A serine at the start of a helix, flanked by a patch of greasy side chains, marked the binding site on this target, a STAS domain-containing protein from Nitrospirota. The binder was a nanobody, numbered here sequentially along its chain. All structures and binding effects came from computation, and none was measured.

Target sequence: MEITNISNSEVTIEGHIKTIEDYQKIKQALNAIIVDGQKKITINIPQSLTMTSSVIGYLLKLVFENKIDLSIMVKDEKLLNLLDVLNLVAVFKVKKM

Starting nanobody: QVQLQESGGGLVQPGGSLRLSCAASGLLSRVLSMSWYRQAPGKERELVATTEYFITEPQYADSVKGRFTISRDNAKNTVSLQMNSLKPEDTAVYYCNLEELADFRVVDYWGQGTQVTVSS

Here is the predicted structure of the unmutated complex.
Amino acid sequence: MEITNISNSEVTIEGHIKTIEDYQKIKQALNAIIVDGQKKITINIPQSLTMTSSVIGYLLKLVFENKIDLSIMVKDEKLLNLLDVLNLVAVFKVKKM
Amino acid sequence: QVQLQESGGGLVQPGGSLRLSCAASGLLSRVLSMSWYRQAPGKERELVATTEYFITEPQYADSVKGRFTISRDNAKNTVSLQMNSLKPEDTAVYYCNLEELADFRVVDYWGQGTQVTVSS
């Protein structure tokens, strides 16, 4: 899994979100955006079929504790369905790519 | 209230095997993961193995890879840990953990633990 900064508030997550190491990379990249002072974050997820519980928990903290305006663009229907059954589509402002 | 009950611990010789089991009871809605942790005397609790509900590949601590196998029965909300080729350093209290998504928070539940002792 690799993360590319598209802008100072937008990242693309390439590959699959499966491991504790993947979570640490995501946390590090998004924490850097927050420390830079951004209040809006866009995350593009073009391949991952899944999201770990650690990433879900982290993103929820960003929305509810850090008051981040989060938007997540997903390609794969399995990931969209995962977020939908967890009632996270509205919270993460999820849209299909 | 969710409760976790571990079983299957005991005393075993080096090179032996044990199978731990953990059953979750109570009202569960959106289970995210089930995991095994262990804690040896004087040490911090460490992750041994974890299985995520939406991910097919389990994750293992490096110290147990190839020797331990985690498996889950979603219908029974039960997780098991097959421990083979046991070593004295595997001696610990083993704890079951369950993560649930409740009210947009991830909530942890823990069992009381089961003792595994590897000694000749």
């Amino acid at each position: 899994m690799e993360i590319t900064n598209i802008s100072n508030s937008e990242v693309t997550i390439e590959g699959h979100i499966k491991t504790i190491e993947d979570y640490q990379k995501i946390k590090q990249a998004l924490n850097a955006i927050i420390v830079d002072g951004q209040k809006k974050i866009t995350i593009n997820i073009p391949q991952s079929l899944t999201m770990t519980s650690s990433v879900i928990g982290y993103l929820l903290k960003l929305v509810f504790e850090n008051k981040i305006d989060l938007s997540i663009m997903v390609k794969d229907e399995k990931l969209l369905n995962l977020l939908d059954v967890l009632n996270l589509v509205a919270v993460f402002k999820v849209k299909k790519m | 209230q969710v409760q976790l009950q571990e079983s299957g611990g005991g005393l075993v010789q080096p090179g032996g095997s044990l199978r731990l089991s953990c059953a979750a009871s109570g009202l569960l809605s959106r289970v995210l993961s089930m995991s095994w942790y262990r804690q040896a005397p004087g040490k911090e609790r460490e992750l041994v193995a974890t299985t995520e509900y939406f991910i097919t590949e389990p994750q293992y601590a490096d110290s147990v890879k190839g020797r331990f196998t985690i498996s889950r029965d979603n219908a029974k909300n039960t997780v098991s840990l097959q421990m083979n080729s046991l070593k004295p350093e595997d001696t610990a209290v083993y704890y079951c953990n369950l993560e649930e998504l409740a009210d947009f928070r991830v909530v942890d539940y823990w069992g009381q633990g089961t003792q595994v002792t590897v000694s000749s």

At the outset, the target's Ser53 formed hydrogen bonds with the binder's Glu52 (CDR2) and Glu99 (CDR3). The target's Leu86 was surrounded by the binder's Arg30 and Leu32 (CDR1), Phe54 (CDR2) and Leu101 (CDR3), while Phe104 (CDR3) lay against a neighboring hydrophobic cluster. Every mutation was made in the nanobody, and each design was built on and compared with the running best, initially this starting sequence.

The first design combined Ile55 to Leu, Leu101 to Glu and Phe104 to Ser, and computed binding fell sharply. Ile55 in CDR2 had touched the target's Thr50, Leu101 its Leu86 and Leu88, and Phe104 its Leu60, Phe64, Leu88 and Val91. No reliable complex emerged. Putting a charge and a small hydroxyl against so much nonpolar surface was the likely problem.

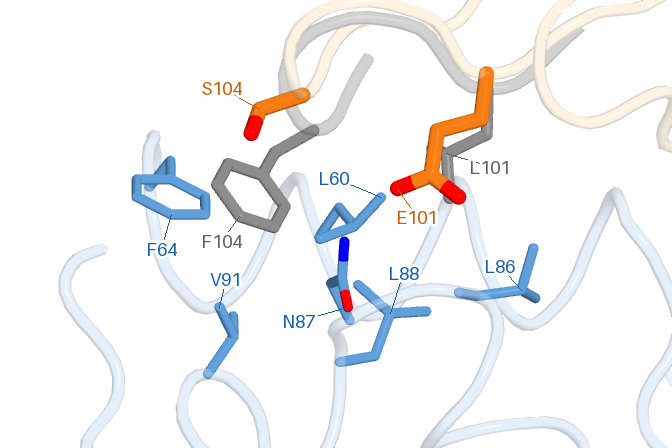
Phe104 to Ser and Leu101 to Glu, laid onto the earlier pose near the target's Phe64 and Leu88, with old side chains gray, new ones orange and target residues blue. In every panel, a dashed line is a polar contact in that particular model; a bond that most other predictions lack is treated as absent in the text.

Leu101 to Gly with Phe104 to Leu also gave a far poorer predicted binder, whose position was uncertain. Neither mutation added a polar side chain, but glycine has nothing to offer the target's leucines, and leucine covers less area than a phenyl ring. Lost hydrophobic bulk could explain the result.

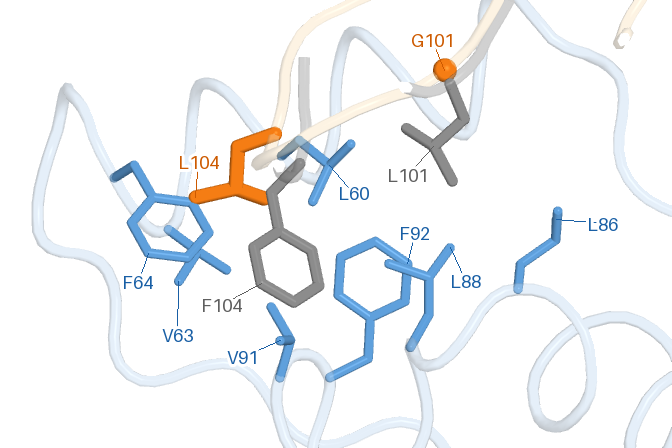
Phe104 to Leu and Leu101 to Gly, overlaid on the earlier pose by the target's Leu60, Phe64 and Leu86.

Arg30 to Lys and Phe54 to Met left computed binding about level, and neither was kept. Lysine still touched the target's Leu86, but its hydrogen bond went to the backbone of Val85 instead of Leu86. Methionine retained phenylalanine's contacts with Leu82 and Leu86 while losing Val85, so a flexible nonpolar chain seemed an adequate substitute.

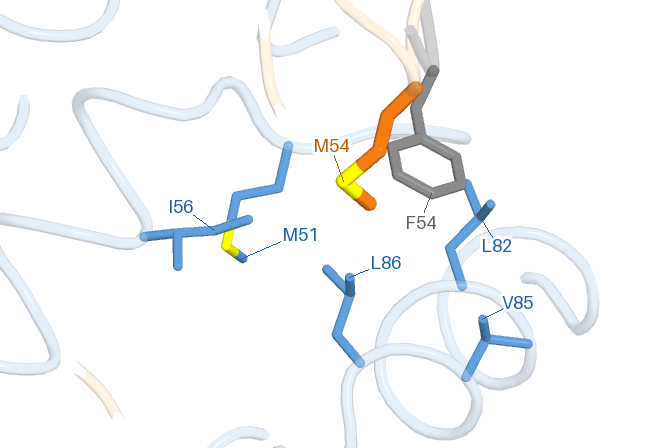
Phe54 to Met beside the target's Leu82, Val85 and Leu86.

Glu57 to Asp, in CDR2, made no real difference to predicted binding and was set aside. Glutamate had only grazed the target's Lys18, and the shorter aspartate made no lasting contact. Opposite charges this loosely associated probably contributed little.

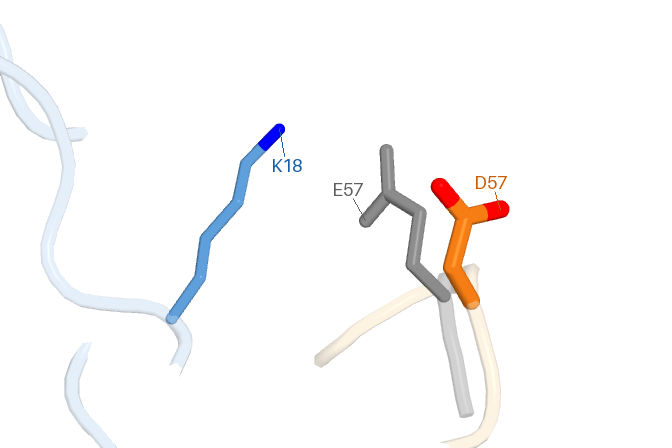
Glu57 to Asp near the target's Lys18.

Glu99 to Asn was predicted to strengthen binding and became the running best. Asparagine preserved the hydrogen bond to the target's Ser53, and the binder's Ser33 (CDR1) gained one to the same serine, although Leu101 lost touch with the target's Leu88. With Glu52 already at Ser53, a neutral partner may have avoided crowding negative charges together.

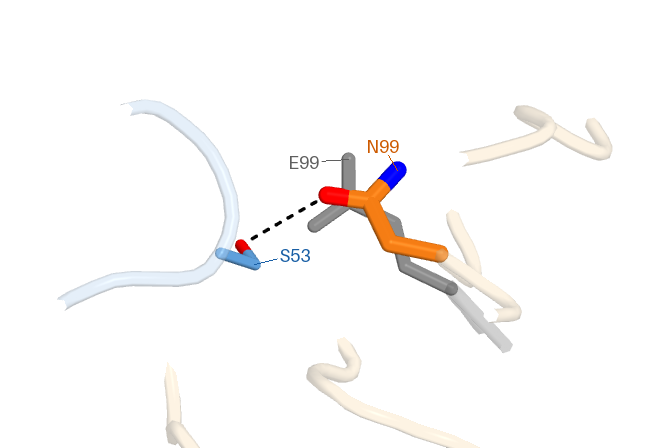
Glu99 to Asn at the target's Ser53.

With Phe54 to Tyr, computed binding went down. Both rings rested against the target's Leu82 and Leu86, so the contacts did not explain the drop. Possibly the added hydroxyl was costly to accommodate beside leucines, which cannot replace its bonds to water.

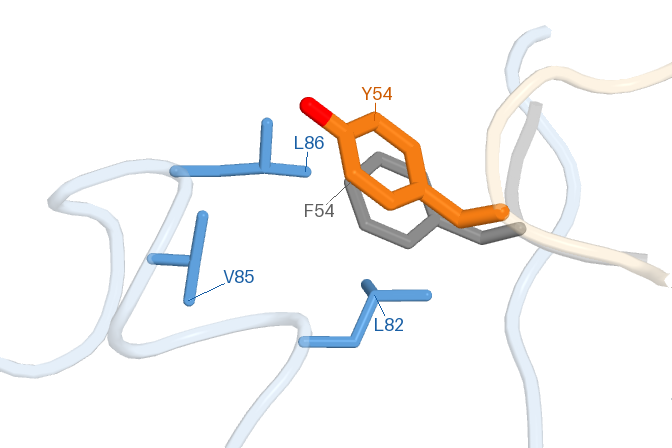
Phe54 to Tyr with the target's Leu82, Val85 and Leu86.

Ser33 to Ala together with Arg105 to Gln produced a better predicted binder, and both were carried forward. Alanine gave up the hydrogen bond to the target's Ser53 and merely brushed it, while position 105 in CDR3 stayed at the fringe of the target's Leu60. These contacts offered no explanation for the gain, but the Ser33 bond was evidently dispensable.

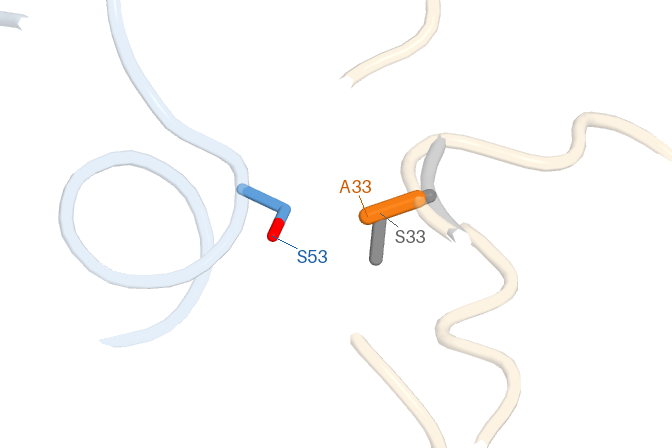
Ser33 to Ala next to the target's Ser53.

Computed binding rose with Asn99 to His, which joined the running best. Histidine kept the hydrogen bond to the target's Ser53 and also pressed against that residue, suggesting that a compact polar ring fitted more snugly than an amide. Elsewhere, the binder's framework Leu47 reached the target's Ile20, while Phe104 lost contact with Leu60.

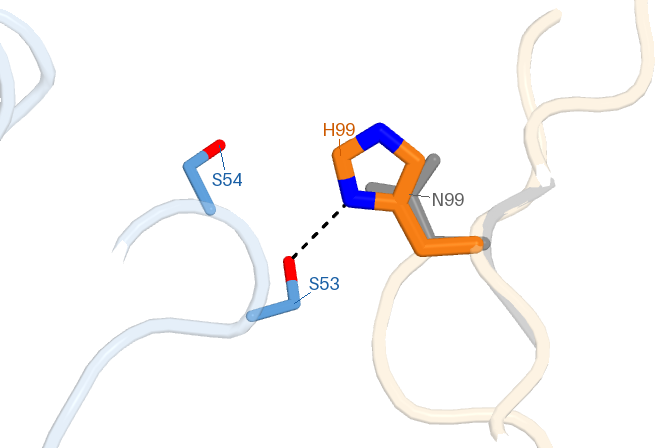
Asn99 to His by the target's Ser53 and Ser54.

Arg30 to Phe, Glu100 to Asp and Val107 to Ile were together predicted to strengthen binding, and this design became the running best. Like arginine, phenylalanine leaned on the target's Leu86, plausibly a good match for a nonpolar ring. CDR3 positions 100 and 107 had no stable target contact before or after. The binder's Gln59 (CDR2) gained a hydrogen bond to the backbone of the target's Ile20, and Ile55 left Thr52. No single mutation could claim the credit.

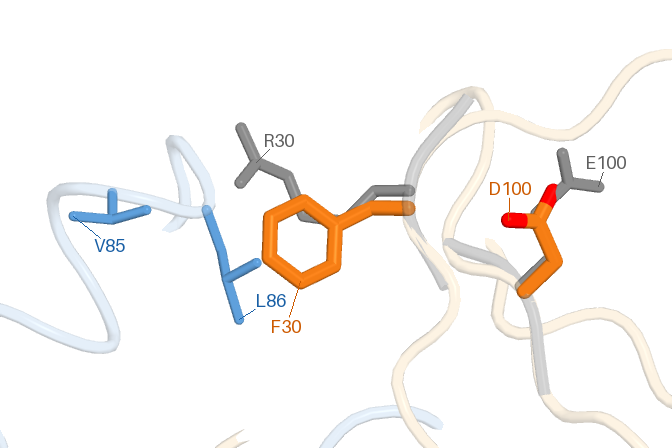
Arg30 to Phe and Glu100 to Asp, with the target's Val85 and Leu86.

Phe54 to Tyr, Gln59 to His and His99 to Tyr made a much poorer predicted binder that could not be placed reliably. This set disturbed the contacts with the target's Leu82 and Leu86, with Thr19 and Ile20, and with Ser53, respectively. Tyrosine may have been too large at position 99, but the effects could not be separated.

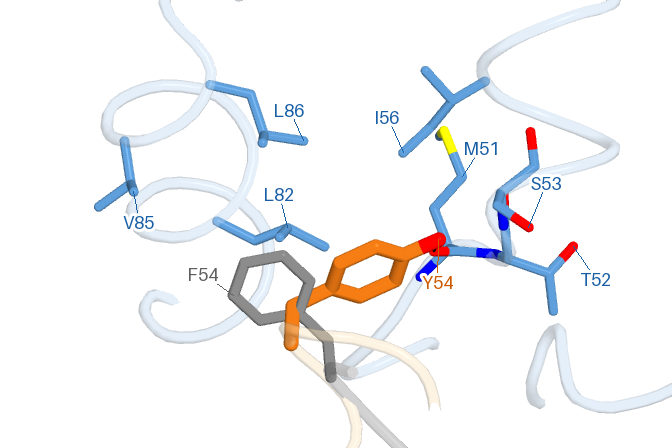
Phe54 to Tyr amid the target's Ser53, Leu82 and Leu86.

Predicted binding held roughly steady with Phe30 to Arg, Phe54 to Tyr and Gln105 to Arg, so the running best stayed. Arg30 touched the target's Leu86 and added a hydrogen bond to the Val85 backbone, while positions 54 and 105 kept their contacts. Gln59 traded the target's Thr19 and Ile20 for Lys18, and Ile55 regained Thr52. Gains and losses may have canceled out.

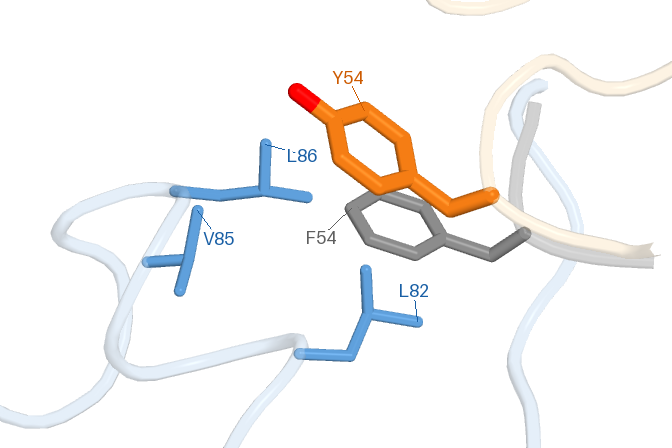
Phe54 to Tyr facing the target's Leu82, Val85 and Leu86.

Made alone on the running best, Phe54 to Tyr was predicted to weaken binding. The ring again kept its contacts with the target's Leu82 and Leu86. Having now lost ground by itself in different backgrounds, the hydroxyl looked like a liability, though one that other changes could mask.

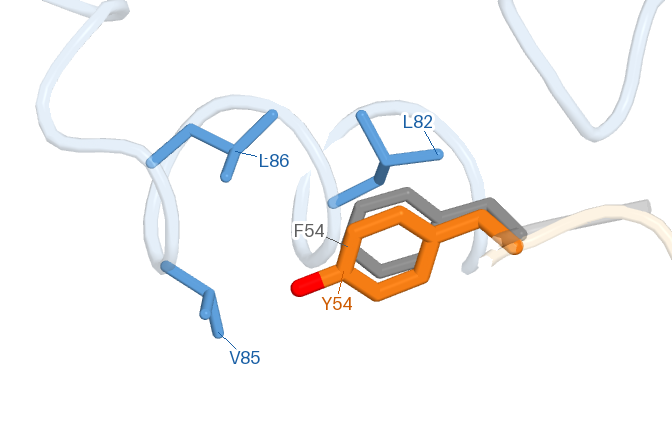
Phe54 to Tyr against the target's Leu82, Val85 and Leu86.

Phe30 to Arg, His99 to Arg and Gln105 to Glu lowered computed binding. Position 30 still met the target's Leu86, position 105 still skimmed Leu60, and Ile55 picked up Thr52. Arg99 maintained the hydrogen bond to the target's Ser53 but lay against Ser54 instead. Losing histidine's close fit was one possible cause.

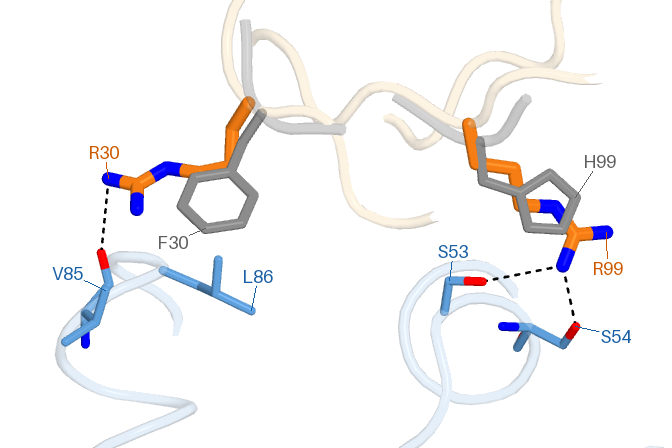
His99 to Arg and Phe30 to Arg near the target's Ser53, Ser54 and Leu86.

A far poorer predicted binder came from Ile55 to Tyr, His99 to Asp and Val106 to Arg, with no dependable binding arrangement. Val106 in CDR3 had nestled against the target's Ile56 and Gly57, where a long charged chain might not fit. Aspartate also brought negative charge back beside Ser53, and tyrosine added bulk by Thr50. Any of these could have contributed.

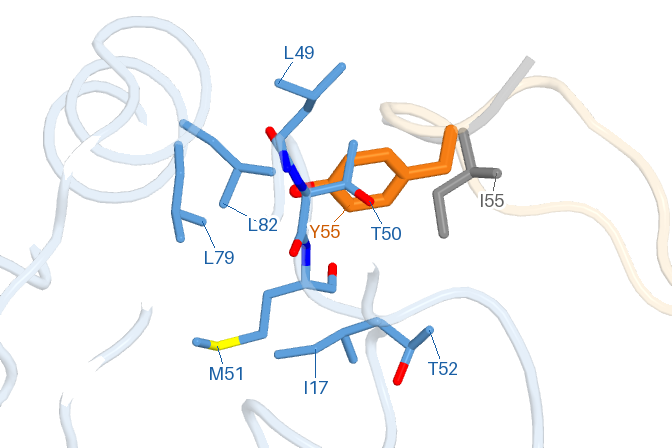
Ile55 to Tyr, laid onto the earlier pose by the target's Thr50, Met51 and Thr52.

Gln105 to Arg left predicted binding essentially unchanged and was not adopted. Either side chain made only glancing contact with the target's Leu60. This reversal suggested that the earlier gain owed more to Ser33 to Ala, although the background had since changed.

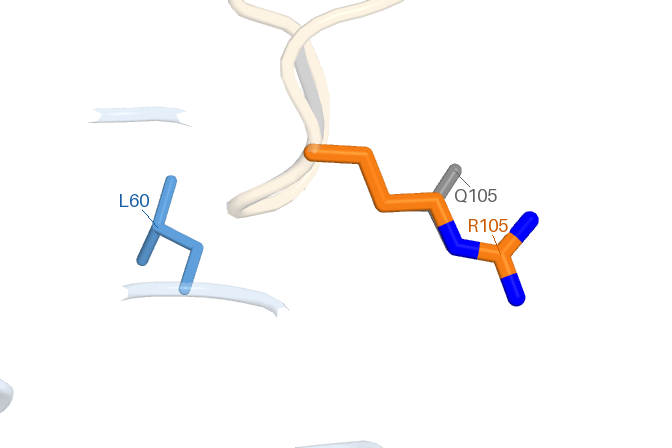
Gln105 to Arg near the target's Leu60.

Leu32 to Asn was predicted to weaken binding severely, leaving no trustworthy model of the complex. Leucine had bridged the target's Ser53 and Leu86, linking the polar and greasy parts of the site. Asparagine is similar in size but polar, so this lone mutation pointed to a need for well-fitted hydrocarbon there.

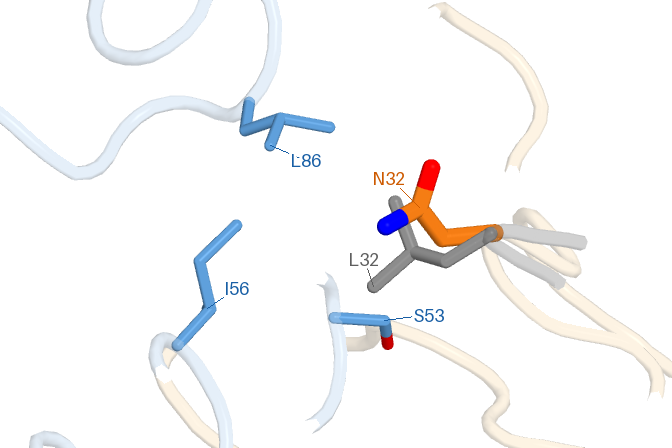
Leu32 to Asn among the target's Ser53, Ile56 and Leu86.

Computed binding went down with Glu52 to Gln. Glutamine still touched the target's Thr52 and hydrogen-bonded to the side chain and backbone of Ser53, but no longer sat closely against that serine. Charge probably mattered, since the exposed backbone NH groups at the start of a helix favor a carboxylate.

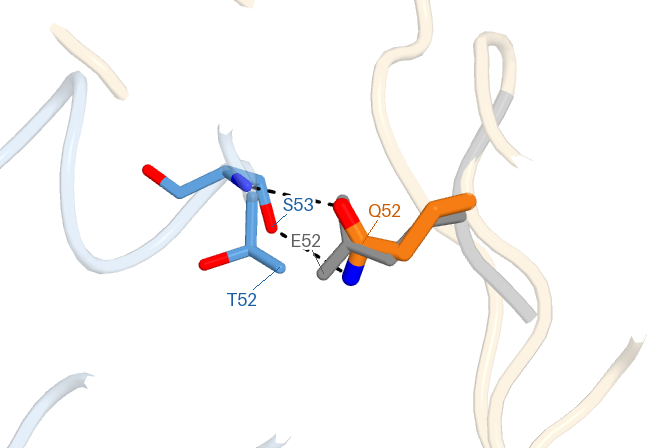
Glu52 to Gln at the target's Thr52 and Ser53.

Leu32 to Ile with Phe104 to Ile sent computed binding steeply down, and the nanobody's placement became uncertain. Both positions stayed hydrophobic, so shape was the likely issue. Isoleucine branches close to the backbone and might neither span the target's Ser53 and Leu86 as leucine had, nor cover the cluster around Phe64 like a ring.

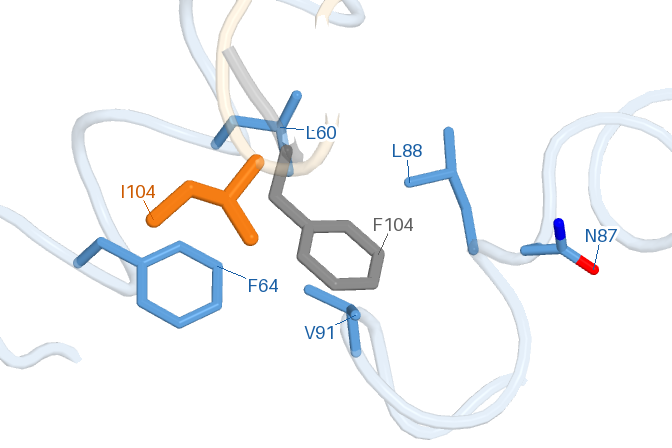
Phe104 to Ile by the target's Leu60, Phe64, Leu88 and Val91.

Leu32 to His and Glu52 to Lys yielded a much poorer predicted binder, without a convincing docked structure. Histidine put a polar ring where leucine had met the target's Leu86, and lysine reversed the charge facing Ser53. Both ran against the preferences suggested by the single mutations at these positions.

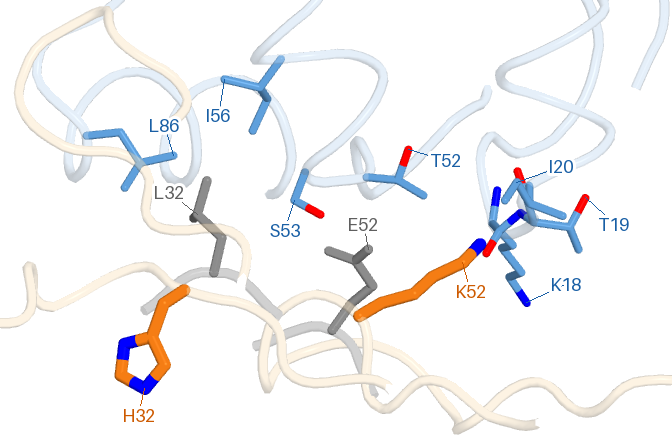
Glu52 to Lys and Leu32 to His, overlaid on the earlier pose near the target's Thr52, Ser53 and Leu86.

The best design overall carried Arg30 to Phe, Ser33 to Ala, Glu99 to His, Glu100 to Asp, Arg105 to Gln and Val107 to Ile. It was a far better predicted binder than the start, with a confidently modelled interface.

Final nanobody: QVQLQESGGGLVQPGGSLRLSCAASGLLSFVLAMSWYRQAPGKERELVATTEYFITEPQYADSVKGRFTISRDNAKNTVSLQMNSLKPEDTAVYYCNLHDLADFQVIDYWGQGTQVTVSS

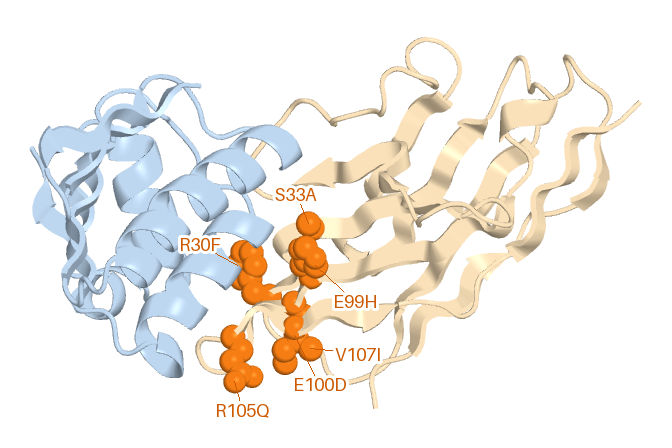
The final complex, with the target pale blue, the binder pale orange and side chains differing from the start as orange spheres.

The predictions favored a binder that met the target's Ser53 with a carboxylate at position 52 and a compact, neutral hydrogen-bonding group at 99, best of all histidine. They favored nonpolar cover for the target's Leu86, from Leu32 above all, alongside Leu101 and phenylalanine at 54, with either phenylalanine or arginine workable at 30. Phe104 against the target's Leu60, Phe64, Leu88 and Val91, and Val106 against Ile56 and Gly57, looked worth preserving, though they were only changed in combinations. Positions 57 and 105 offered more freedom. The changes to avoid, by these predictions, were replacing Leu32, removing the charge at 52, adding a hydroxyl at 54, and putting smaller or polar side chains where CDR3 covered the hydrophobic patch.